A binder for this site on an amidohydrolase family protein from Actinomycetota faces a mixed chemical problem: a strand edge with backbone groups to satisfy, nonpolar side chains to cover, and both acids and bases nearby. All structures and binding changes here are a computational model's predictions, not observations.

Target sequence: MYARAVELDVPLFIHPAPSGIDGPLLDRRLRRFDLDLQLEFAYEETITVAMLVYGGVLHRHPDLDVCVSHGGGATSVMYPKLRHAARTRAWSPDWLRAEGAFDRLLRRLWFDVHVGDDAAVGLLVDRVGTDHLVYGTNFGGWDSAIHHTPDPALVAVLDDNARRLLRLPPTA

Starting minibinder: SRVLGSVPIVVDDVRATLFMSQVDEYRLAGVLFRDTESDDDNFIEVVARFPARDVPTDEDHIRAARRFLAELLGIPDN

Predicted complex (target, then binder):
Amino acid sequence: MYARAVELDVPLFIHPAPSGIDGPLLDRRLRRFDLDLQLEFAYEETITVAMLVYGGVLHRHPDLDVCVSHGGGATSVMYPKLRHAARTRAWSPDWLRAEGAFDRLLRRLWFDVHVGDDAAVGLLVDRVGTDHLVYGTNFGGWDSAIHHTPDPALVAVLDDNARRLLRLPPTA
Amino acid sequence: SRVLGSVPIVVDDVRATLFMSQVDEYRLAGVLFRDTESDDDNFIEVVARFPARDVPTDEDHIRAARRFLAELLGIPDN
Repeated sequence: MYARAVELDVPLFIHPAPSGIDGPLLDRRLRRFDLDLQLEFAYEETITVAMLVYGGVLHRHPDLDVCVSHGGGATSVMYPKLRHAARTRAWSPDWLRAEGAFDRLLRRLWFDVHVGDDAAVGLLVDRVGTDHLVYGTNFGGWDSAIHHTPDPALVAVLDDNARRLLRLPPTA
Repeated sequence: SRVLGSVPIVVDDVRATLFMSQVDEYRLAGVLFRDTESDDDNFIEVVARFPARDVPTDEDHIRAARRFLAELLGIPDN
């Protein structure tokens, strides 16, 4: 599938599903307080980012564009631990241990900025920059309860980024 | 952008939701389906763009999206 997406020149948007969508919850504690929505989306999104980077999908497909919802879940918070593991763990391949490799691969991923507030957006920007951040491209609407509009100057950049991700011409 | 609607589509037992929208002179097909063949059990949305003049109606848009999904998955569209 990934190789065909590159051949067809199309982006992928990955929306990890909580365990309870079509079966019993992986953790019954997630029934309380809507934690399957509040926490498990972020958990699954963080796993997806790790699988794309550590699993070598991005390494094997240098022209693949993938967007992960909600700023990649907890990725911006967990970033120091994820980066350190890439350099030090026994399972890490040589191409991932190389200086700057984790950051280069992470910065290739695209993220929406549906992350809750300006501080969360700021942390995401600090970790991955602005070039692959998007606004208003969350198809499917899994978390319509969380809505925050960033600073207007940033929104303009994010709109242009979204057009680039979608292979659309820039705005005039 | 302008949201035009959503409909279910099926290609060779793959069930998907097609989200149709238009941005400038392009109609976009966001095809959302569940990847059950990988270890990661994810919902994947792939977005294709078509010149609006090539898919002037919703029926044309749906047909183009079905062909696109078949091509993406390596399935003959019979």

Residues belong to the binder unless labelled as the target's. At the start, E45 and V47 pair through their backbones with target F13 and P11, while the binder's helix lies against target L8. Each design edits the parent, the best design so far.

Think of G74D as a neutral edit for predicted binding. The loop glycine only grazes target R4, and the aspartate makes no lasting contact, so a nearby opposite charge yields no salt bridge. The parent stays.

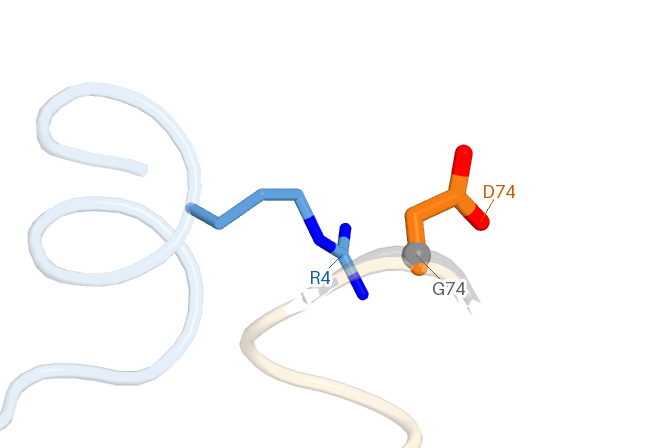
G74D beside target R4, with the old side chain gray, the new one orange and the target's residues blue. In every panel, a dashed line is a polar contact in that particular model; the description keeps to bonds found in a majority of the models.

If L28F/R34K/R49E is made, the binder is expected to bind far worse, and it has no reliable pose. In the parent, L28 touches target L168, R34 forms a salt bridge with target D22, and R49 hydrogen-bonds to the backbone of target R167. Glutamate cannot donate that bond, a possible cause, though the edits are not separated here. All are dropped.

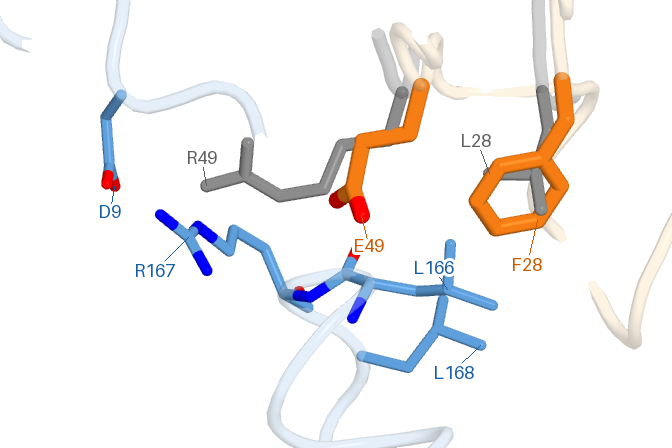
R49E and L28F with target D9, L166, R167 and L168.

The F19W/Y26L/N42G variant is predicted to lose much of its affinity. W19 gains contact with target F139 and G140, but L26 gives up most of the tyrosine's hold on target L168 and P169, and G42 loses target I14. The V47 backbone bond to target P11 also goes. Lost packing and a more flexible loop may together loosen the strand pairing. The parent stands.

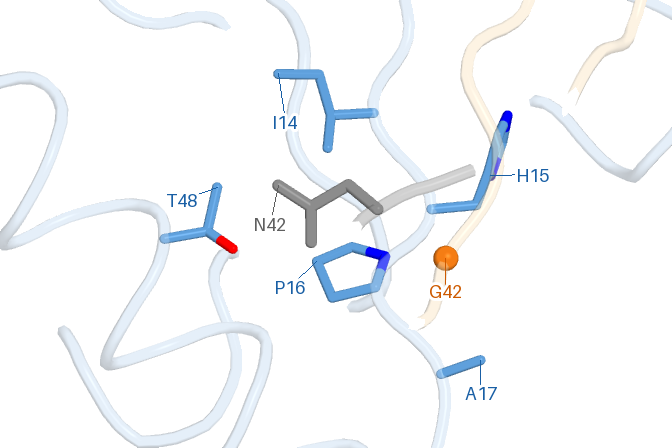
N42G with target I14, H15, P16, A17 and T48.

Think of D24R/F33N/R49F as a large downgrade to modelled binding, with no dependable pose. It puts a positive charge where D24 pairs with target R163, removes the ring resting on target M1, and again takes away the donor at 49. Any of these could matter, and none is kept.

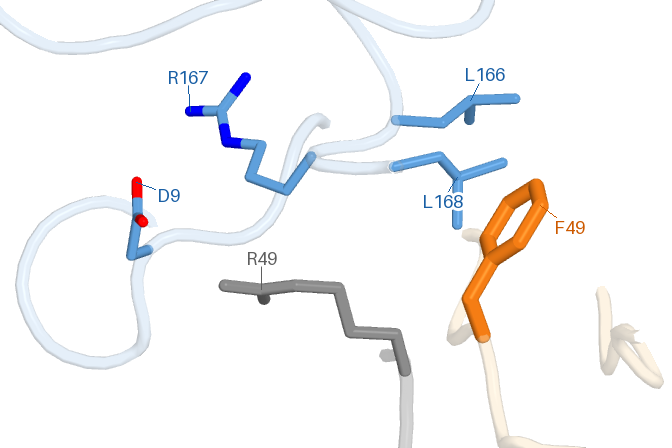
R49F with target D9, L166, R167 and L168.

If D40L is made, the binder is predicted to bind better. The loop aspartate hardly reaches target M51, whereas leucine settles against target I14, T48 and L52. N42 shifts from target I14 to P16 and bonds to the backbone of target A17. This largely nonpolar patch probably welcomes a hydrocarbon more than a carboxylate, which is costly to strip of water. This becomes the parent.

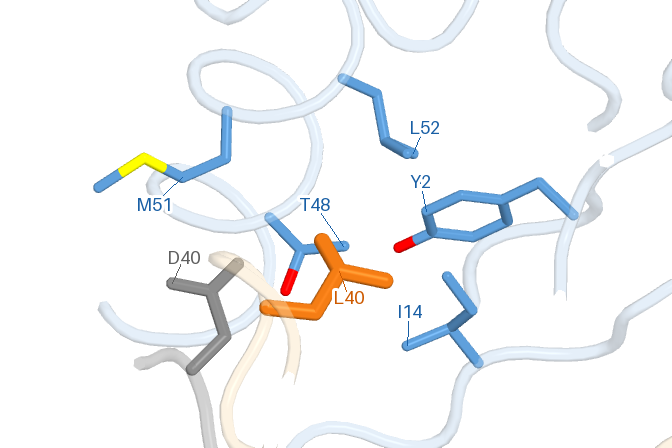
D40L with target Y2, I14, T48, M51 and L52.

The F43P variant is expected to roughly keep the parent's affinity. Phenylalanine touches target H15, A17 and W142 and makes a backbone hydrogen bond with that histidine. Proline, which has no amide hydrogen, retains only target A17. Loop stiffening might compensate, but the contacts do not explain the tolerance. The edit is set aside.

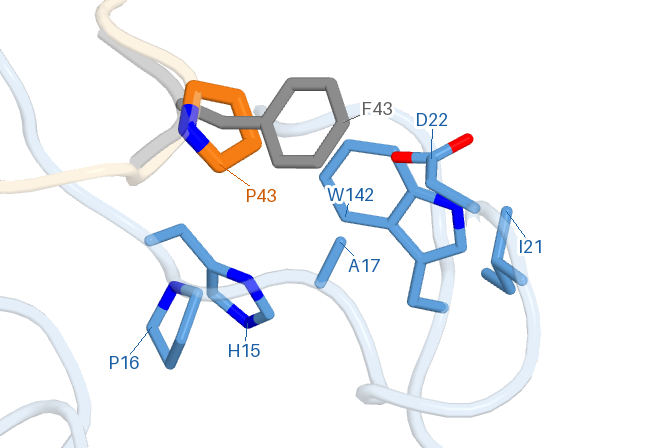
F43P with target H15, A17, I21, D22 and W142.

Think of F19H as an upgrade to predicted binding. This strand position moves its contact from target G140 to W142, which F43 releases. R34, D39 and N42 also pick up target A17, M51 and I14, respectively. The smaller, polar ring may sit well against the indole, though the gain could come from these wider shifts. F19H joins the parent.

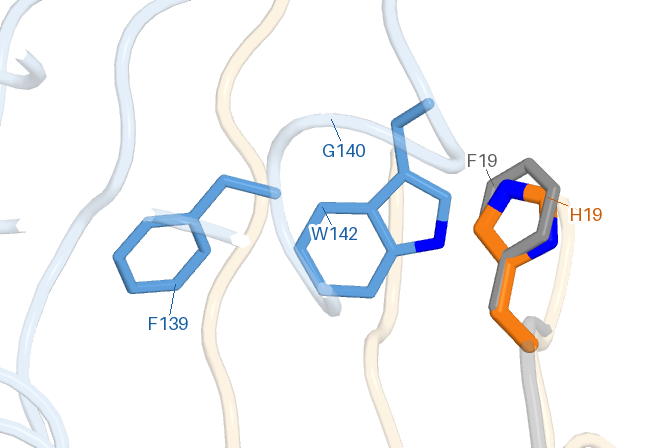
F19H with target F139, G140 and W142.

If E45W is made, the modelled binder binds far worse. Tryptophan preserves the backbone pairing with target F13 and lies against target F13, F139 and G140, but the glutamate's hydrogen bond to target H15 disappears, as does its contact with target W142. Added bulk seems a poor substitute for that polar bond, and E45 stays.

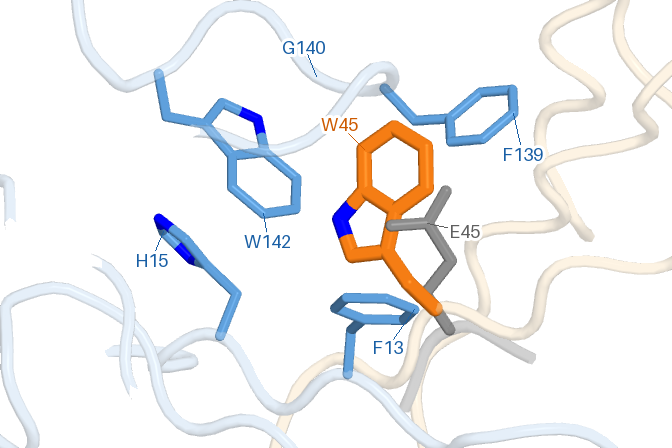
E45W with target F13, H15, F139, G140 and W142.

The V47A variant should hold about the same predicted affinity. Alanine loses target L166 but still meets target F13 and keeps the backbone bond to target P11. The main chain appears to do the important work here. The parent is unchanged.

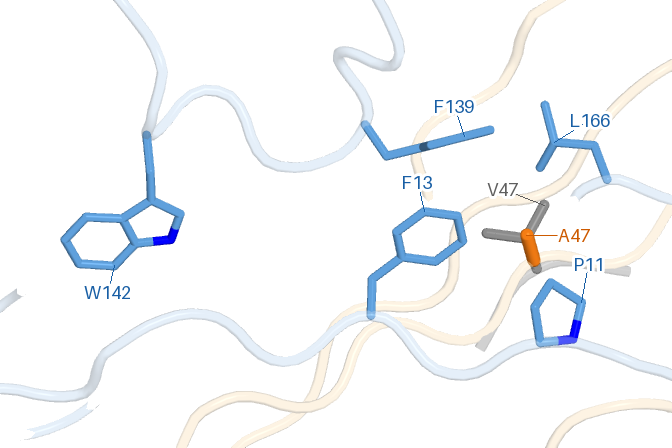
V47A with target P11, F13, F139, W142 and L166.

Think of H19Y/R34K/F43H as a downgrade to computed binding. Y19 moves from target W142 to G140, and K34 loses the salt bridge to target D22 and the contact with target A17. H43 keeps its backbone bond but trades its packing around target H15, A17 and I21 for W142. The changes at 19 and 34 are plausible causes, neither isolated. Nothing carries forward.

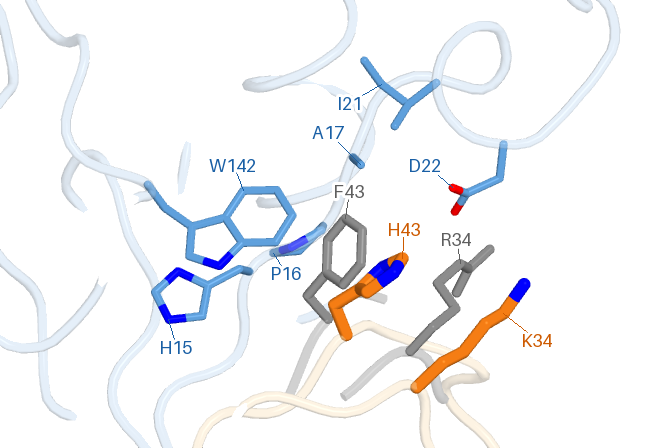
F43H and R34K with target H15, A17, I21, D22 and W142.

If S1E/L40Q/E71M is made, binding is predicted to be far weaker. E1 loses the serine's hydrogen bond to target N138, while M71 still touches target L8. Q40 hydrogen-bonds to target E44 and T48 but abandons the leucine's nonpolar contacts with target Y2 and L52. That fits a preference for hydrocarbon at 40, although the other edits may contribute. The parent is retained.

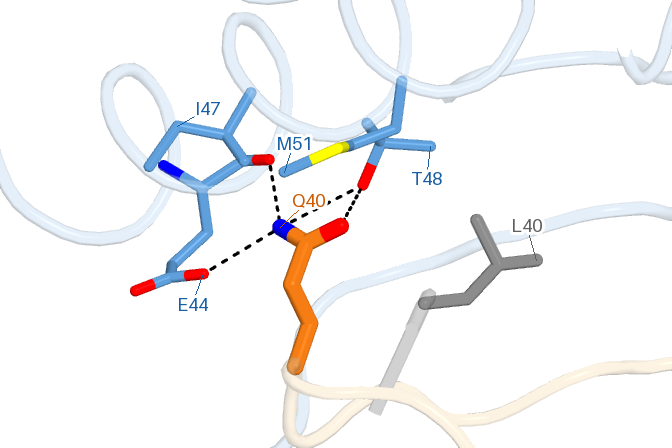
L40Q with target E44, I47, T48 and M51, the old binder laid onto the new pose.

The E45V variant is expected to lose affinity. Valine suits a strand and keeps the backbone pairing with target F13, yet cannot hydrogen-bond to target H15. With a small and a large replacement both faring worse, that shared loss is the likeliest explanation. E45 remains.

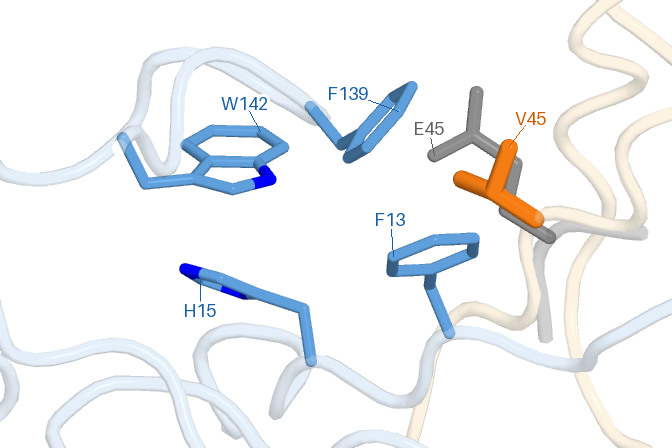
E45V with target F13, H15, F139 and W142.

Think of D41R/F43P/F68V as an upgrade to modelled binding. D41 only brushes target A17, whereas arginine bonds to the backbone of target P24 and lies along target L26 and E44, an acid that should suit its charge. P43 again keeps only target A17, and V68 surrenders most of the ring's contact with target L8 and V10. Since F43P was neutral in an earlier parent, R41 is a likely contributor, but it is not tested alone. All three enter the parent.

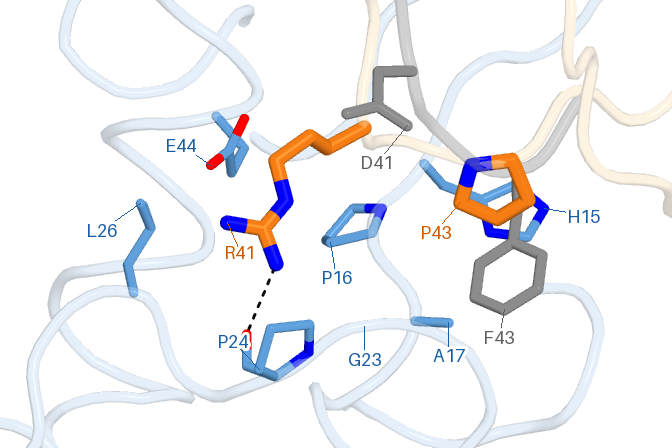
F43P and D41R with target H15, P16, A17, G23, P24, L26 and E44.

If Y26H/E71K/L72Q is made, the binder is predicted to bind far worse, and its placement becomes uncertain. In the parent, Y26 covers target L168 and P169, E71 touches target L8, and L72 nestles among target M1, A5, L8 and L12. A polar amide probably fits that greasy cluster poorly, though the smaller ring and the charge reversal may share the cost. The edits are discarded.

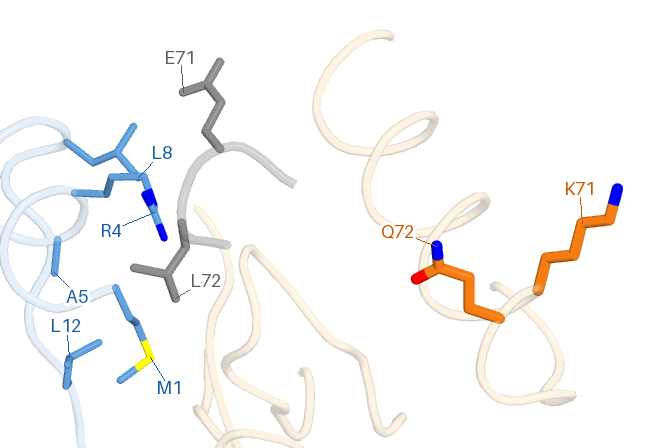
L72Q and E71K with target M1, R4, A5, L8 and L12, the variant laid onto the parent's pose.

The L28F variant is computed to have about the parent's affinity. The ring reaches target L166 and L168 more fully than leucine does, but Y26, V47 and R49 each give up contact nearby, perhaps cancelling the gain. This points to R34K or R49E in the earlier loss involving L28F, although the parent has since changed. L28 stays.

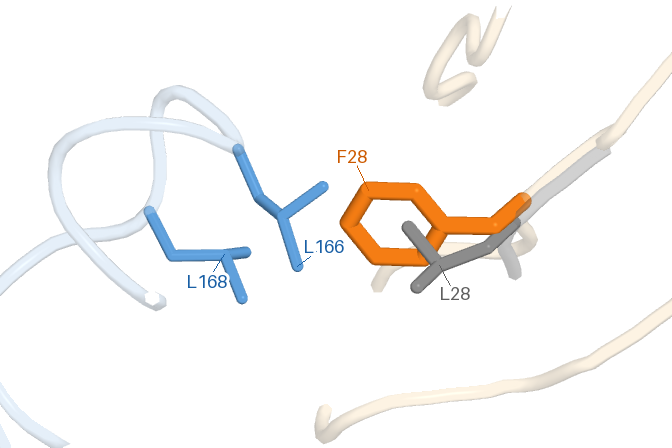
L28F with target L166 and L168.

The best design overall carries F19H/D40L/D41R/F43P/F68V. It has a confidently modelled interface and is predicted to bind far better than the start.

Final sequence: SRVLGSVPIVVDDVRATLHMSQVDEYRLAGVLFRDTESDLRNPIEVVARFPARDVPTDEDHIRAARRVLAELLGIPDN

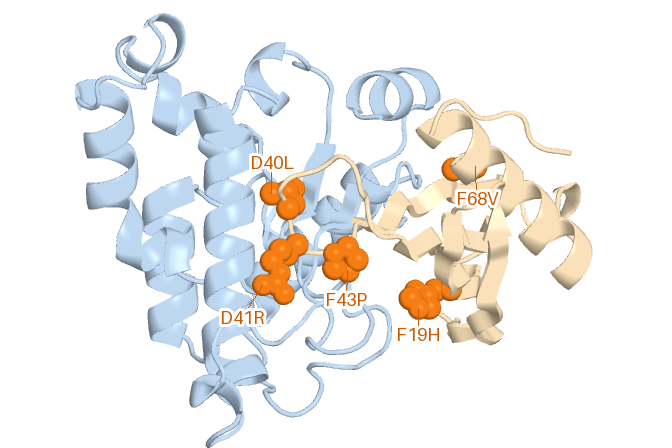
The final complex, with the target pale blue, the binder pale orange and side chains that differ from the start as orange spheres.

The predictions favor a strand paired with target P11 and F13, carrying glutamate at 45 to hydrogen-bond with target H15. They also favor leucine at 40, against target T48 and M51, and histidine at 19. Evidence from combined edits is less direct, but supports arginines at 34, 41 and 49, aspartate at 24, tyrosine at 26 and leucine at 72. Positions 28, 43, 47 and 74 tolerate the single replacements tried. The changes to avoid are a nonpolar side chain at 45 and, more tentatively, polar ones at 40 or 72 and removal of the donor at 49.